# Design review: an antibody Fv against a Prevotella transglycosylase SLT domain-containing protein

Target sequence: MMLAFVSTGANAANENDDFDWSPVVDAIIHVESRGNANARNGQYVGVLQMSPTVVKAVNQILKQKGLKRRFSLADRYSVSKSREMFEIFMSYYNPNNSIEKAIRMWKGGTGYSIRATQKYFRKVMQHIDFD

Starting Fv: VH: EVQLVQSGAEVKKPGASVKVSCKASGYTFTRYYMYWVRQAPGQGLEWIGEIYASEGSTNFNEKFKSRATLTVDTSTSTAYLELSSLRSEDTAVYYCARNASGAYWGQGTLVTVSS VL: DIQMTQSPSSLSASVGDRVTITCKASQNIGGDLAWFQQKPGKAPKGLIRSATTLQSGVPSRFSGSGSGTDFTLTISSLQPEDFATYYCQQNDDLPPTFGQGTKVEIK

In silico complex, binder last:
């Protein structure tokens, strides 16, 4: 658990929530949909190819935090809302902001297999630019 | 500024080994794959293999797998290619590059194999 | 291995010309194609990644298009510094493979 010696809650938010996921998300978007916000593969939708299960998980996280905000399944077609959902998901399931875990978990779920996600991980890492 | 600086040119006899270094600076070394590619004189580009700097995991072109070793030293941000059992057809410029889509390449290391 | 075939192998062009280079993959590679520029005695330089994405610092006269098996690099108005050899590369499946190159020469 990150120690929020939270003078205002801003301490935890600023250090861990200030992690810039943009390079990772951009690379995942390129691999998943090439930036096509209207991409659809069965239950997977939008730039991040998000499942209904991920939207549900994000809403459960928001509920646990006492927040009223909720996302709809249609919000997966919004690039900005998809990025928000990705960050909310990672804030809960990936509190140490591990880039490798983020990529593997996006493909394989919270119980991902390193072996089963290796090809995906390799491909995403080839499109990342943190600089 | 991202830089990849390679070790100097080598002249080797057939049957010997060569170890080429690639020192990275200007970025977080452990966040990327390092690619190794070679180019024989007047020829195109040939991928040798890659290494993920954080864990040292590798993938190789099968052509080189029995003779090539890729390593990293994260304390010096340096990647290494070792190629053993050299033949005259291994004469080439050897490059390191960051990632497959690589905006950044080393300056190249000429390895000449001659009897 | 996925074979990458470039066309043409060489071309002559004048400053200001529109130049088109094609690259064909032996199987569907989606959008996992990169373009590189190489000048004599120099390392390759990345131009385009993911078929269409311009690398940082690359002039906007360069563009990439295509998906699947057929890809194109276009230089909209050739400049003196663009005379070089151009390579495509797939990274959809191991091993990554390069096209044989296209030499762009001054006419």
């Amino acid at each position: 658990m990150m120690l929020a010696f939270v003078s205002t809650g801003a301490n935890a938010a600023n250090e861990n929530d200030d992690f810039d996921w943009s390079p990772v998300v951009d690379a995942i978007i390129h691999v998943e949909s090439r930036g096509n916000a209207n991409a659809r593969n069965g239950q997977y939708v939008g730039v991040l190819q998000m499942s209904p299960t991920v939207v549900k998980a994000v809403n459960q996280i928001l509920k646990q935090k006492g927040l009223k905000r909720r996302f709809s399944l249609a919000d997966r077609y919004s690039v900005s809302k998809s990025r928000e959902m990705f960050e909310i998901f990672m804030s809960y399931y990936n509190p140490n902001n591990s880039i490798e875990k983020a990529i593997r978990m996006w493909k394989g779920g919270t119980g991902y297999s390193i072996r089963a996600t290796q090809k995906y991980f390799r491909k995403v890492m080839q499109h990342i630019d943190f600089d | 500024e991202v830089q990849l600086v390679q070790s100097g040119a080598e002249v080797k006899k057939p049957g010997a080994s060569v170890k080429v270094s690639c020192k990275a600076s200007g970025y977080t070394f452990t966040r990327y794959y390092m690619y190794w590619v070679r180019q024989a004189p007047g020829q195109g580009l040939e991928w040798i293999g890659e290494i993920y700097a954080s864990e040292g995991s590798t993938n190789f072109n099968e052509k080189f797998k029995s003779r090539a070793t890729l390593t990293v030293d994260t304390s010096t941000s340096t990647a290494y290619l070792e190629l053993s059992s050299l033949r005259s057809e291994d004469t080439a410029v050897y490059y390191c590059a960051r990632n497959a889509s690589g905006a950044y390449w080393g300056q190249g290391t000429l390895v000449t194999v001659s009897s | 291995d996925i074979q990458m075939t470039q066309s043409p192998s060489s071309l002559s062009a004048s400053v200001g010309d529109r130049v088109t280079i094609t690259c064909k993959a032996s199987q569907n590679i989606g959008g996992d194609l990169a373009w590189f520029q190489q000048k004599p005695g120099k390392a390759p330089k990345g131009l385009i990644r993911s078929a269409t994405t311009l690398q940082s610092g690359v002039p906007s006269r360069f563009s990439g298009s295509g998906s699947g098996t057929d890809f194109t690099l276009t230089i909209s108005s050739l400049q003196p510094e663009d005379f070089a050899t151009y390579y495509c590369q797939q990274n959809d499946d191991l091993p990554p493979t390069f096209g044989q190159g296209t030499k762009v020469e001054i006419k």

Binder residues carry H: for the heavy chain or L: for the light chain, and residues without a prefix belong to the target. Numbering runs sequentially along each chain and follows no antibody scheme. All structures and binding outcomes here are predictions, with no experimental measurements behind them.

The site centres on a target helix bearing Phe121, Arg122, Lys123, Met125, Gln126 and His127, followed by a loop ending in Phe130 and Asp131. In the starting model, H:Tyr33 and H:Tyr52 cover the hydrophobic patch around Met125, while H:Arg31 and H:Tyr32 lie against Phe130. Salt bridges join H:Glu50 to Arg122, L:Asp32 and L:Asp92 to Lys123, and H:Arg98 to Asp131.

## 1. H:Tyr33Ile/H:Tyr52Phe

Under H:Tyr33Ile/H:Tyr52Phe, interaction with the target is predicted to be essentially unaffected. In CDR-H1, the smaller isoleucine keeps Met125 but lets go of Arg122. In CDR-H2, phenylalanine retains Phe121 and Met125 and also reaches Ile99 and Glu100. Hydrogen bonds appear elsewhere to Ser98, Glu100 and Gln118, while others to Gln126 and His127 disappear, as does the L:Asp92 salt bridge. Gains and losses seem to cancel, and the starting design stays.

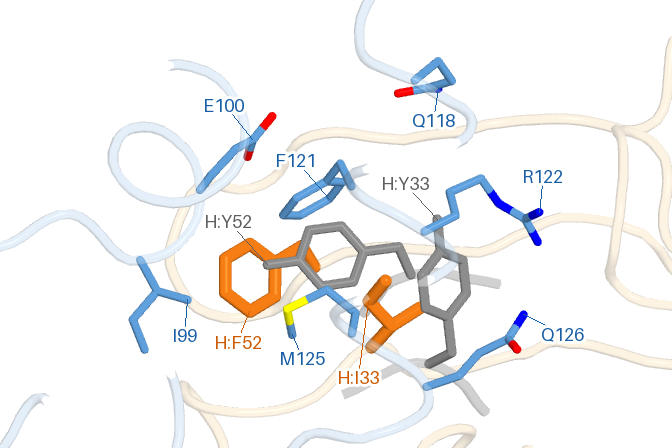
H:Tyr33Ile/H:Tyr52Phe, with old side chains in gray, new ones in orange, and target residues including Phe121, Arg122 and Met125 in blue. The close-ups each come from a single predicted structure, whose polar contacts are dashed; the description keeps to bonds found in a majority of the models.

## 2. H:Arg31His/H:Asn99Asp

Predicted affinity for H:Arg31His/H:Asn99Asp goes down. Histidine rests on Phe130 as arginine does, but the CDR-H3 aspartate gives up asparagine's faint contacts with Met125, Gln126 and Ile128. L:Ser50 loses its hydrogen bond to His127, although L:Asn91 gains contact with Gln126. An unpaired charge near the interface may be costly, but neither substitution is tested alone. Both are dropped.

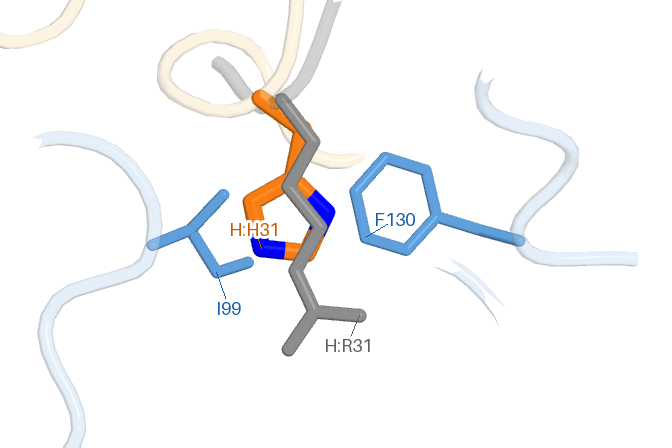
H:Arg31His beside target Ile99 and Phe130.

## 3. L:Ser50Arg/L:Asn91Ser

Were the binder to take on L:Ser50Arg/L:Asn91Ser, the expected result would be little change in binding. The CDR-L2 arginine preserves the hydrogen bond to His127 and extends to His30. The shorter CDR-L3 serine loses the bond to Arg122, which finds a new partner in H:Tyr35, and H:Tyr32 loses its bond to Asp131. This looks like an even trade, and the starting design remains the best design so far.

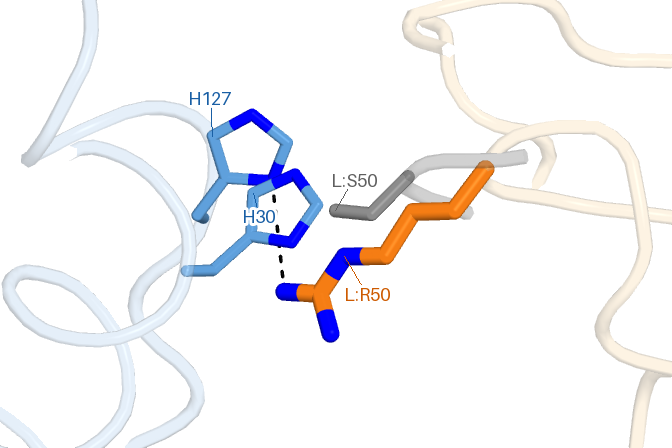
L:Ser50Arg with target His30 and His127.

## 4. H:Tyr32Arg/H:Arg98His

With H:Tyr32Arg/H:Arg98His, the modelled interaction is disfavoured. H:Arg32 still lies against Phe130, but a hydrogen bond to the Ile128 backbone replaces tyrosine's bonds to the Phe130 backbone and Asp131. H:His98, shorter than arginine and mostly uncharged, loses the salt bridge to Asp131. Either change could loosen the hold on the target's terminal loop, and neither is kept.

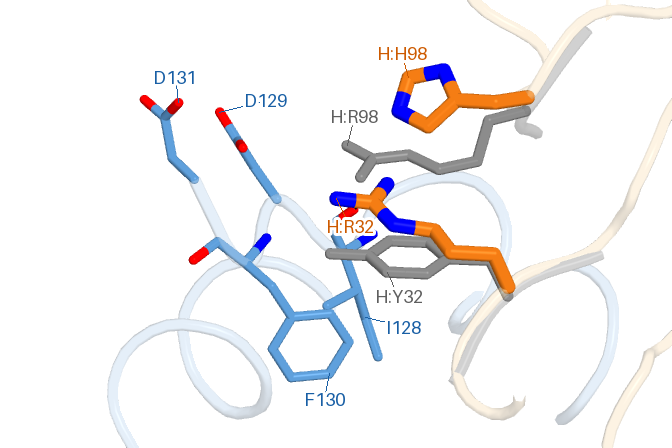
H:Tyr32Arg/H:Arg98His alongside target residues Ile128 to Asp131.

## 5. H:Tyr33Phe/L:Gly31Asp

Computed affinity rises with H:Tyr33Phe/L:Gly31Asp. Without its hydroxyl, the ring of H:Phe33 keeps Met125 and exchanges Arg122 for Phe121, a fitting neighbour for a nonpolar side chain. In CDR-L1, where glycine only grazes Arg34, aspartate forms a salt bridge with it and a hydrogen bond to His30. H:Asn59 also bonds to Gln118, and new packing appears at Glu100 and Gln126. Either substitution may supply the gain, and both enter the best design so far.

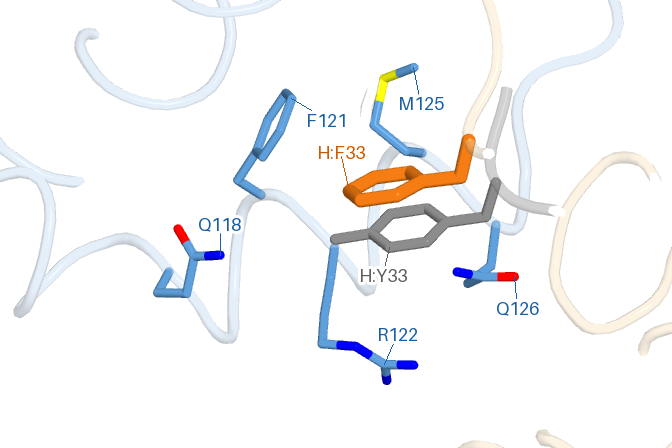
H:Tyr33Phe among target residues including Phe121, Arg122 and Met125.

## 6. H:Tyr32Asn/L:Arg49Tyr

Taking on H:Tyr32Asn/L:Arg49Tyr would bring a large predicted loss of binding. The variant cannot be placed reliably on the target, so its contacts are unknown. Beforehand, H:Tyr32 engages Phe130 and Asp131, whereas the framework residue L:Arg49 hardly reaches His127. That makes the missing heavy-chain ring the likelier cause, though the pair cannot establish it. Neither substitution is retained.

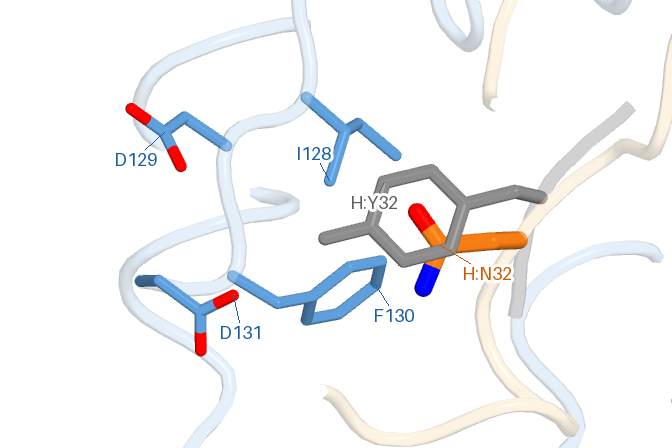
H:Tyr32Asn with target Ile128, Asp129, Phe130 and Asp131.

## 7. H:Tyr27Met/H:Arg98Gly

Under H:Tyr27Met/H:Arg98Gly, interaction is predicted to be strongly disfavoured. Methionine gives up only a marginal contact with Asp131, but glycine removes the salt bridge to it, and H:Tyr32 loses its hydrogen bond to the Phe130 backbone. The original side chains may also support the shapes of the binder's loops. Both stay in place.

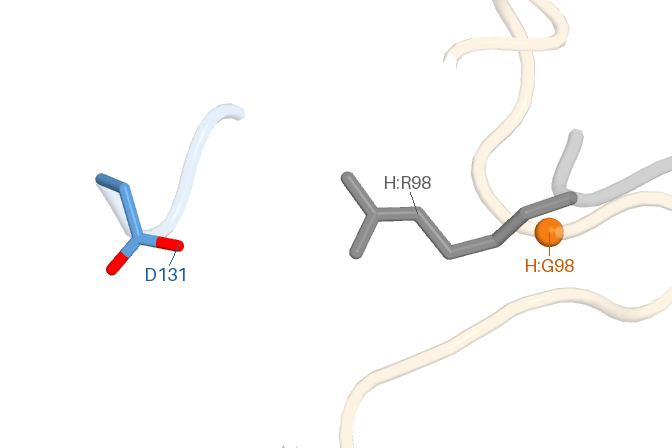
H:Arg98Gly and target Asp131.

## 8. L:Pro96Leu

Predicted affinity falls with L:Pro96Leu. Both residues merely brush Arg122, so the contacts do not explain the result. Proline may help hold CDR-L3 in shape, and it is retained.

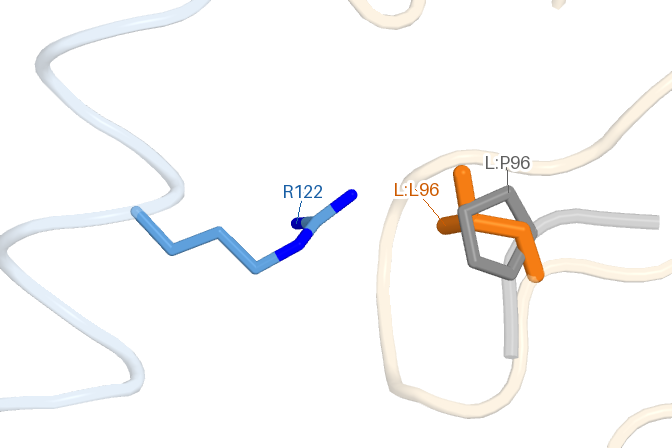
L:Pro96Leu near target Arg122.

## 9. L:Leu94Pro

Were the binder to adopt L:Leu94Pro, modelled binding would be about the same. Proline sits against Arg122 just as leucine does, suggesting that either nonpolar side chain can meet the arginine's hydrocarbon stem. The best design so far keeps leucine.

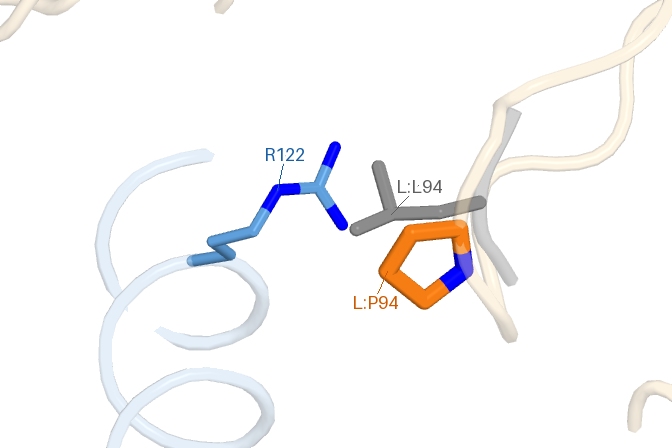
L:Leu94Pro next to target Arg122.

## 10. H:Ser57Thr

With H:Ser57Thr, the computed interaction is largely unaffected. Serine in this CDR-H2 position only skims Glu100 and Phe121, while threonine makes a hydrogen bond to Glu100. Such a bond may bring little because it replaces bonds to water. The substitution is not carried forward.

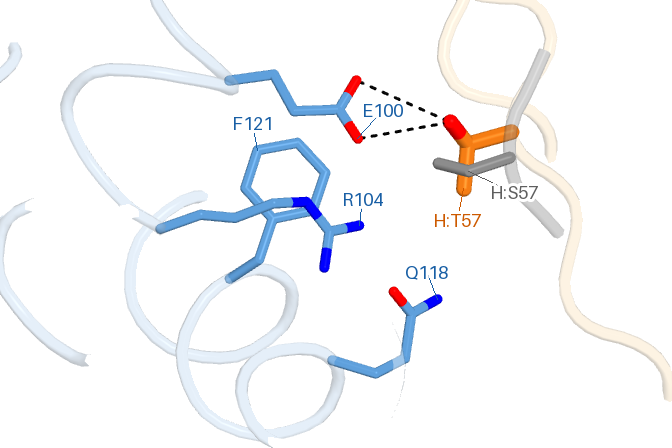
H:Ser57Thr with target Glu100, Arg104, Gln118 and Phe121.

## 11. H:Glu50Ser

Expected affinity for H:Glu50Ser goes down. The short, neutral serine in CDR-H2 cannot replace glutamate's salt bridge to Arg122, and H:Asn59 loses its bond to Gln118. Arg122 gains a hydrogen bond from the L:Asp92 backbone, apparently a poor substitute for an opposite charge. Glutamate stays.

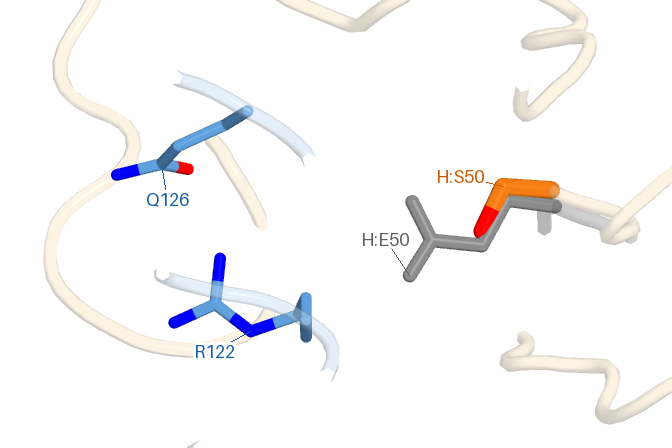
H:Glu50Ser with target Arg122 and Gln126.

## 12. H:Glu50Trp/H:Tyr52Glu

Adopting H:Glu50Trp/H:Tyr52Glu would cause a large loss of predicted binding. No dependable arrangement of the complex emerges, so any explanation rests on the old contacts. Bulky tryptophan replaces the acidic partner of Arg122, and a negative charge replaces a ring lying against Glu100, Phe121 and Met125. Crowding, repulsion from Glu100 and lost hydrophobic contact are all plausible. The variant is set aside.

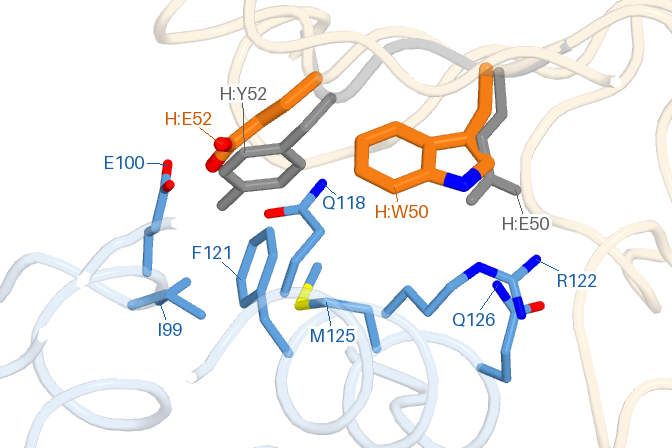
H:Glu50Trp/H:Tyr52Glu laid onto the earlier design's pose, with target residues including Glu100, Phe121, Arg122 and Met125.

## 13. H:Ser101Phe/L:Ser50Lys

Under H:Ser101Phe/L:Ser50Lys, interaction is expected to be disfavoured. Despite its size, the CDR-H3 phenylalanine makes only the same glancing contact with Gln126 as serine. Lysine lies against His127 without serine's hydrogen bond, and L:Asn91 no longer packs against Gln126. The added bulk seems to offer nothing for these losses, though the effects cannot be separated. Both serines remain.

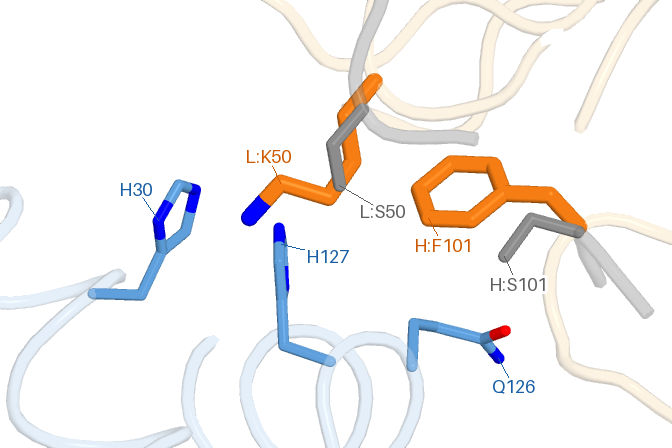
H:Ser101Phe/L:Ser50Lys with target His30, Gln126 and His127.

## 14. H:Glu55Ser/H:Ser57Leu

Predicted affinity for H:Glu55Ser/H:Ser57Leu goes up. H:Glu55 holds a negative charge close to Glu100, whereas serine is neutral and touches it only lightly. H:Leu57 settles against Gln118 and Phe121, where serine offers little contact. Relief of repulsion and added nonpolar packing may both help, in unknown shares. The pair joins the best design so far.

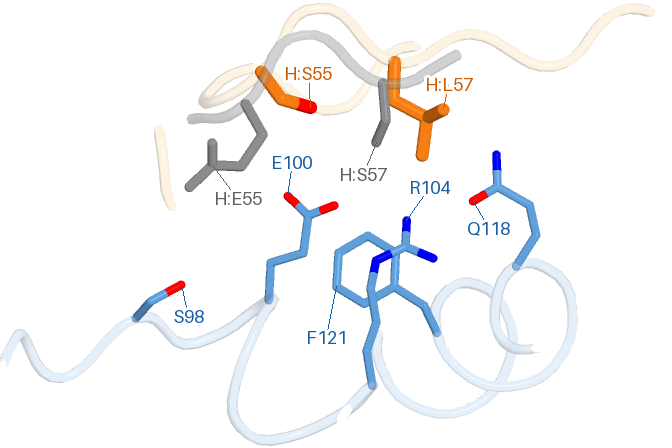
H:Glu55Ser/H:Ser57Leu with target residues including Glu100, Gln118 and Phe121.

## 15. H:Arg31Tyr

Were the binder to take on H:Arg31Tyr, the predicted result would be an improvement in binding. Arginine already lies against Ile99 and Phe130 in the best design so far, and tyrosine keeps both while adding Phe19. A large aromatic ring probably suits this hydrophobic cluster better than a charged group does. The gain comes despite a lost hydrogen bond between L:Asp32 and His127, and the substitution is kept.

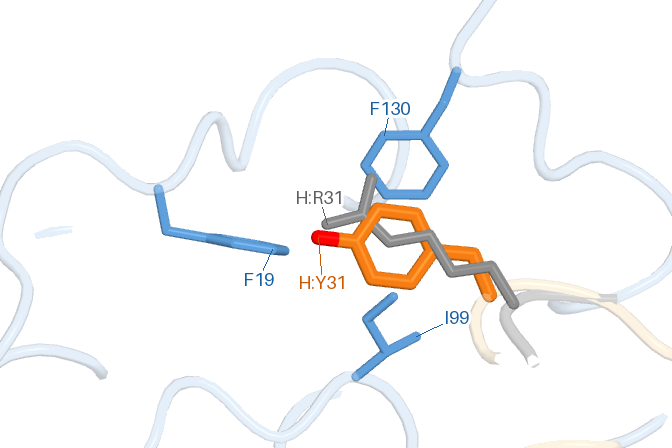
H:Arg31Tyr with target Phe19, Ile99 and Phe130.

## 16. H:Tyr32Gly

With H:Tyr32Gly, the modelled interaction is strongly disfavoured. Tyrosine's packing against Ile128 and Phe130 and its bond to the Phe130 backbone give way to a faint contact with Met125. Farther off, H:Glu50 and H:Leu57 lose packing and L:Asp92 loses its salt bridge, although H:Tyr52 gains contact with Glu100. This spread from a single substitution suggests that the tyrosine helps seat the whole Fv, and it is retained.

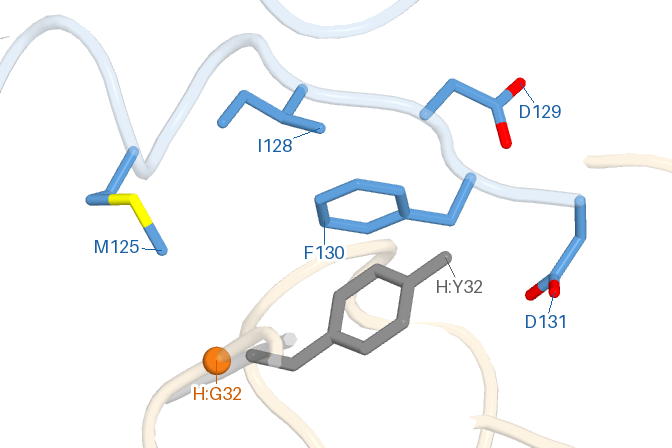
H:Tyr32Gly with target residues including Met125, Ile128 and Phe130.

## The resulting design

The best design overall is variant 15, which carries H:Arg31Tyr/H:Tyr33Phe/H:Glu55Ser/H:Ser57Leu/L:Gly31Asp. Its predicted binding is far better than that of the starting Fv, and its interface is modelled with confidence.

Final Fv: VH: EVQLVQSGAEVKKPGASVKVSCKASGYTFTYYFMYWVRQAPGQGLEWIGEIYASSGLTNFNEKFKSRATLTVDTSTSTAYLELSSLRSEDTAVYYCARNASGAYWGQGTLVTVSS VL: DIQMTQSPSSLSASVGDRVTITCKASQNIGDDLAWFQQKPGKAPKGLIRSATTLQSGVPSRFSGSGSGTDFTLTISSLQPEDFATYYCQQNDDLPPTFGQGTKVEIK

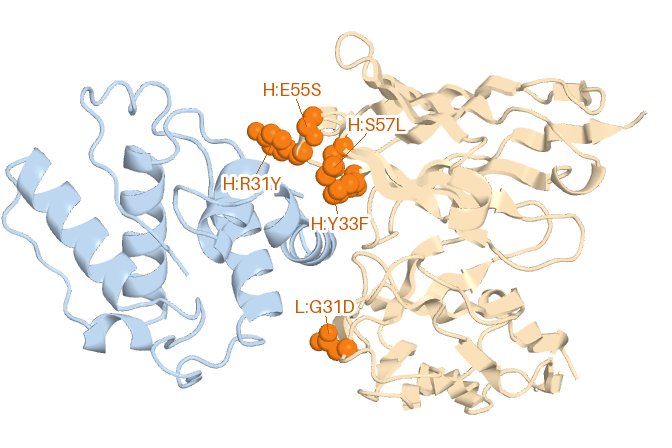
The whole final complex, with the target in pale blue, the binder in pale orange and side chains that differ from the start as orange spheres.

## What this target wants from a binder

The predictions favour an aromatic CDR-H1. Single substitutions support H:Tyr31 against Phe19, Ile99 and Phe130, and especially H:Tyr32 against Ile128 and Phe130. The patch formed by Phe121 and Met125 accommodates hydrophobic side chains, here H:Phe33, H:Tyr52 and H:Leu57, though the evidence for these comes from paired substitutions.

Around this core, the models favour complementary charges. H:Glu50 opposite Arg122 is the best-supported case. H:Arg98 opposite Asp131 and L:Asp31 opposite Arg34 are supported only by paired changes, while L:Asp32 and L:Asp92 meet Lys123 but remain untested. Near Glu100, the neutral H:Ser55 appears suitable.

The predictions argue against removing the H:Tyr32 ring, stripping Arg122 or Asp131 of its charged partner, placing acids beside Glu100, or replacing L:Pro96 with leucine. An extra hydrogen bond or a larger side chain does not by itself ensure better predicted binding.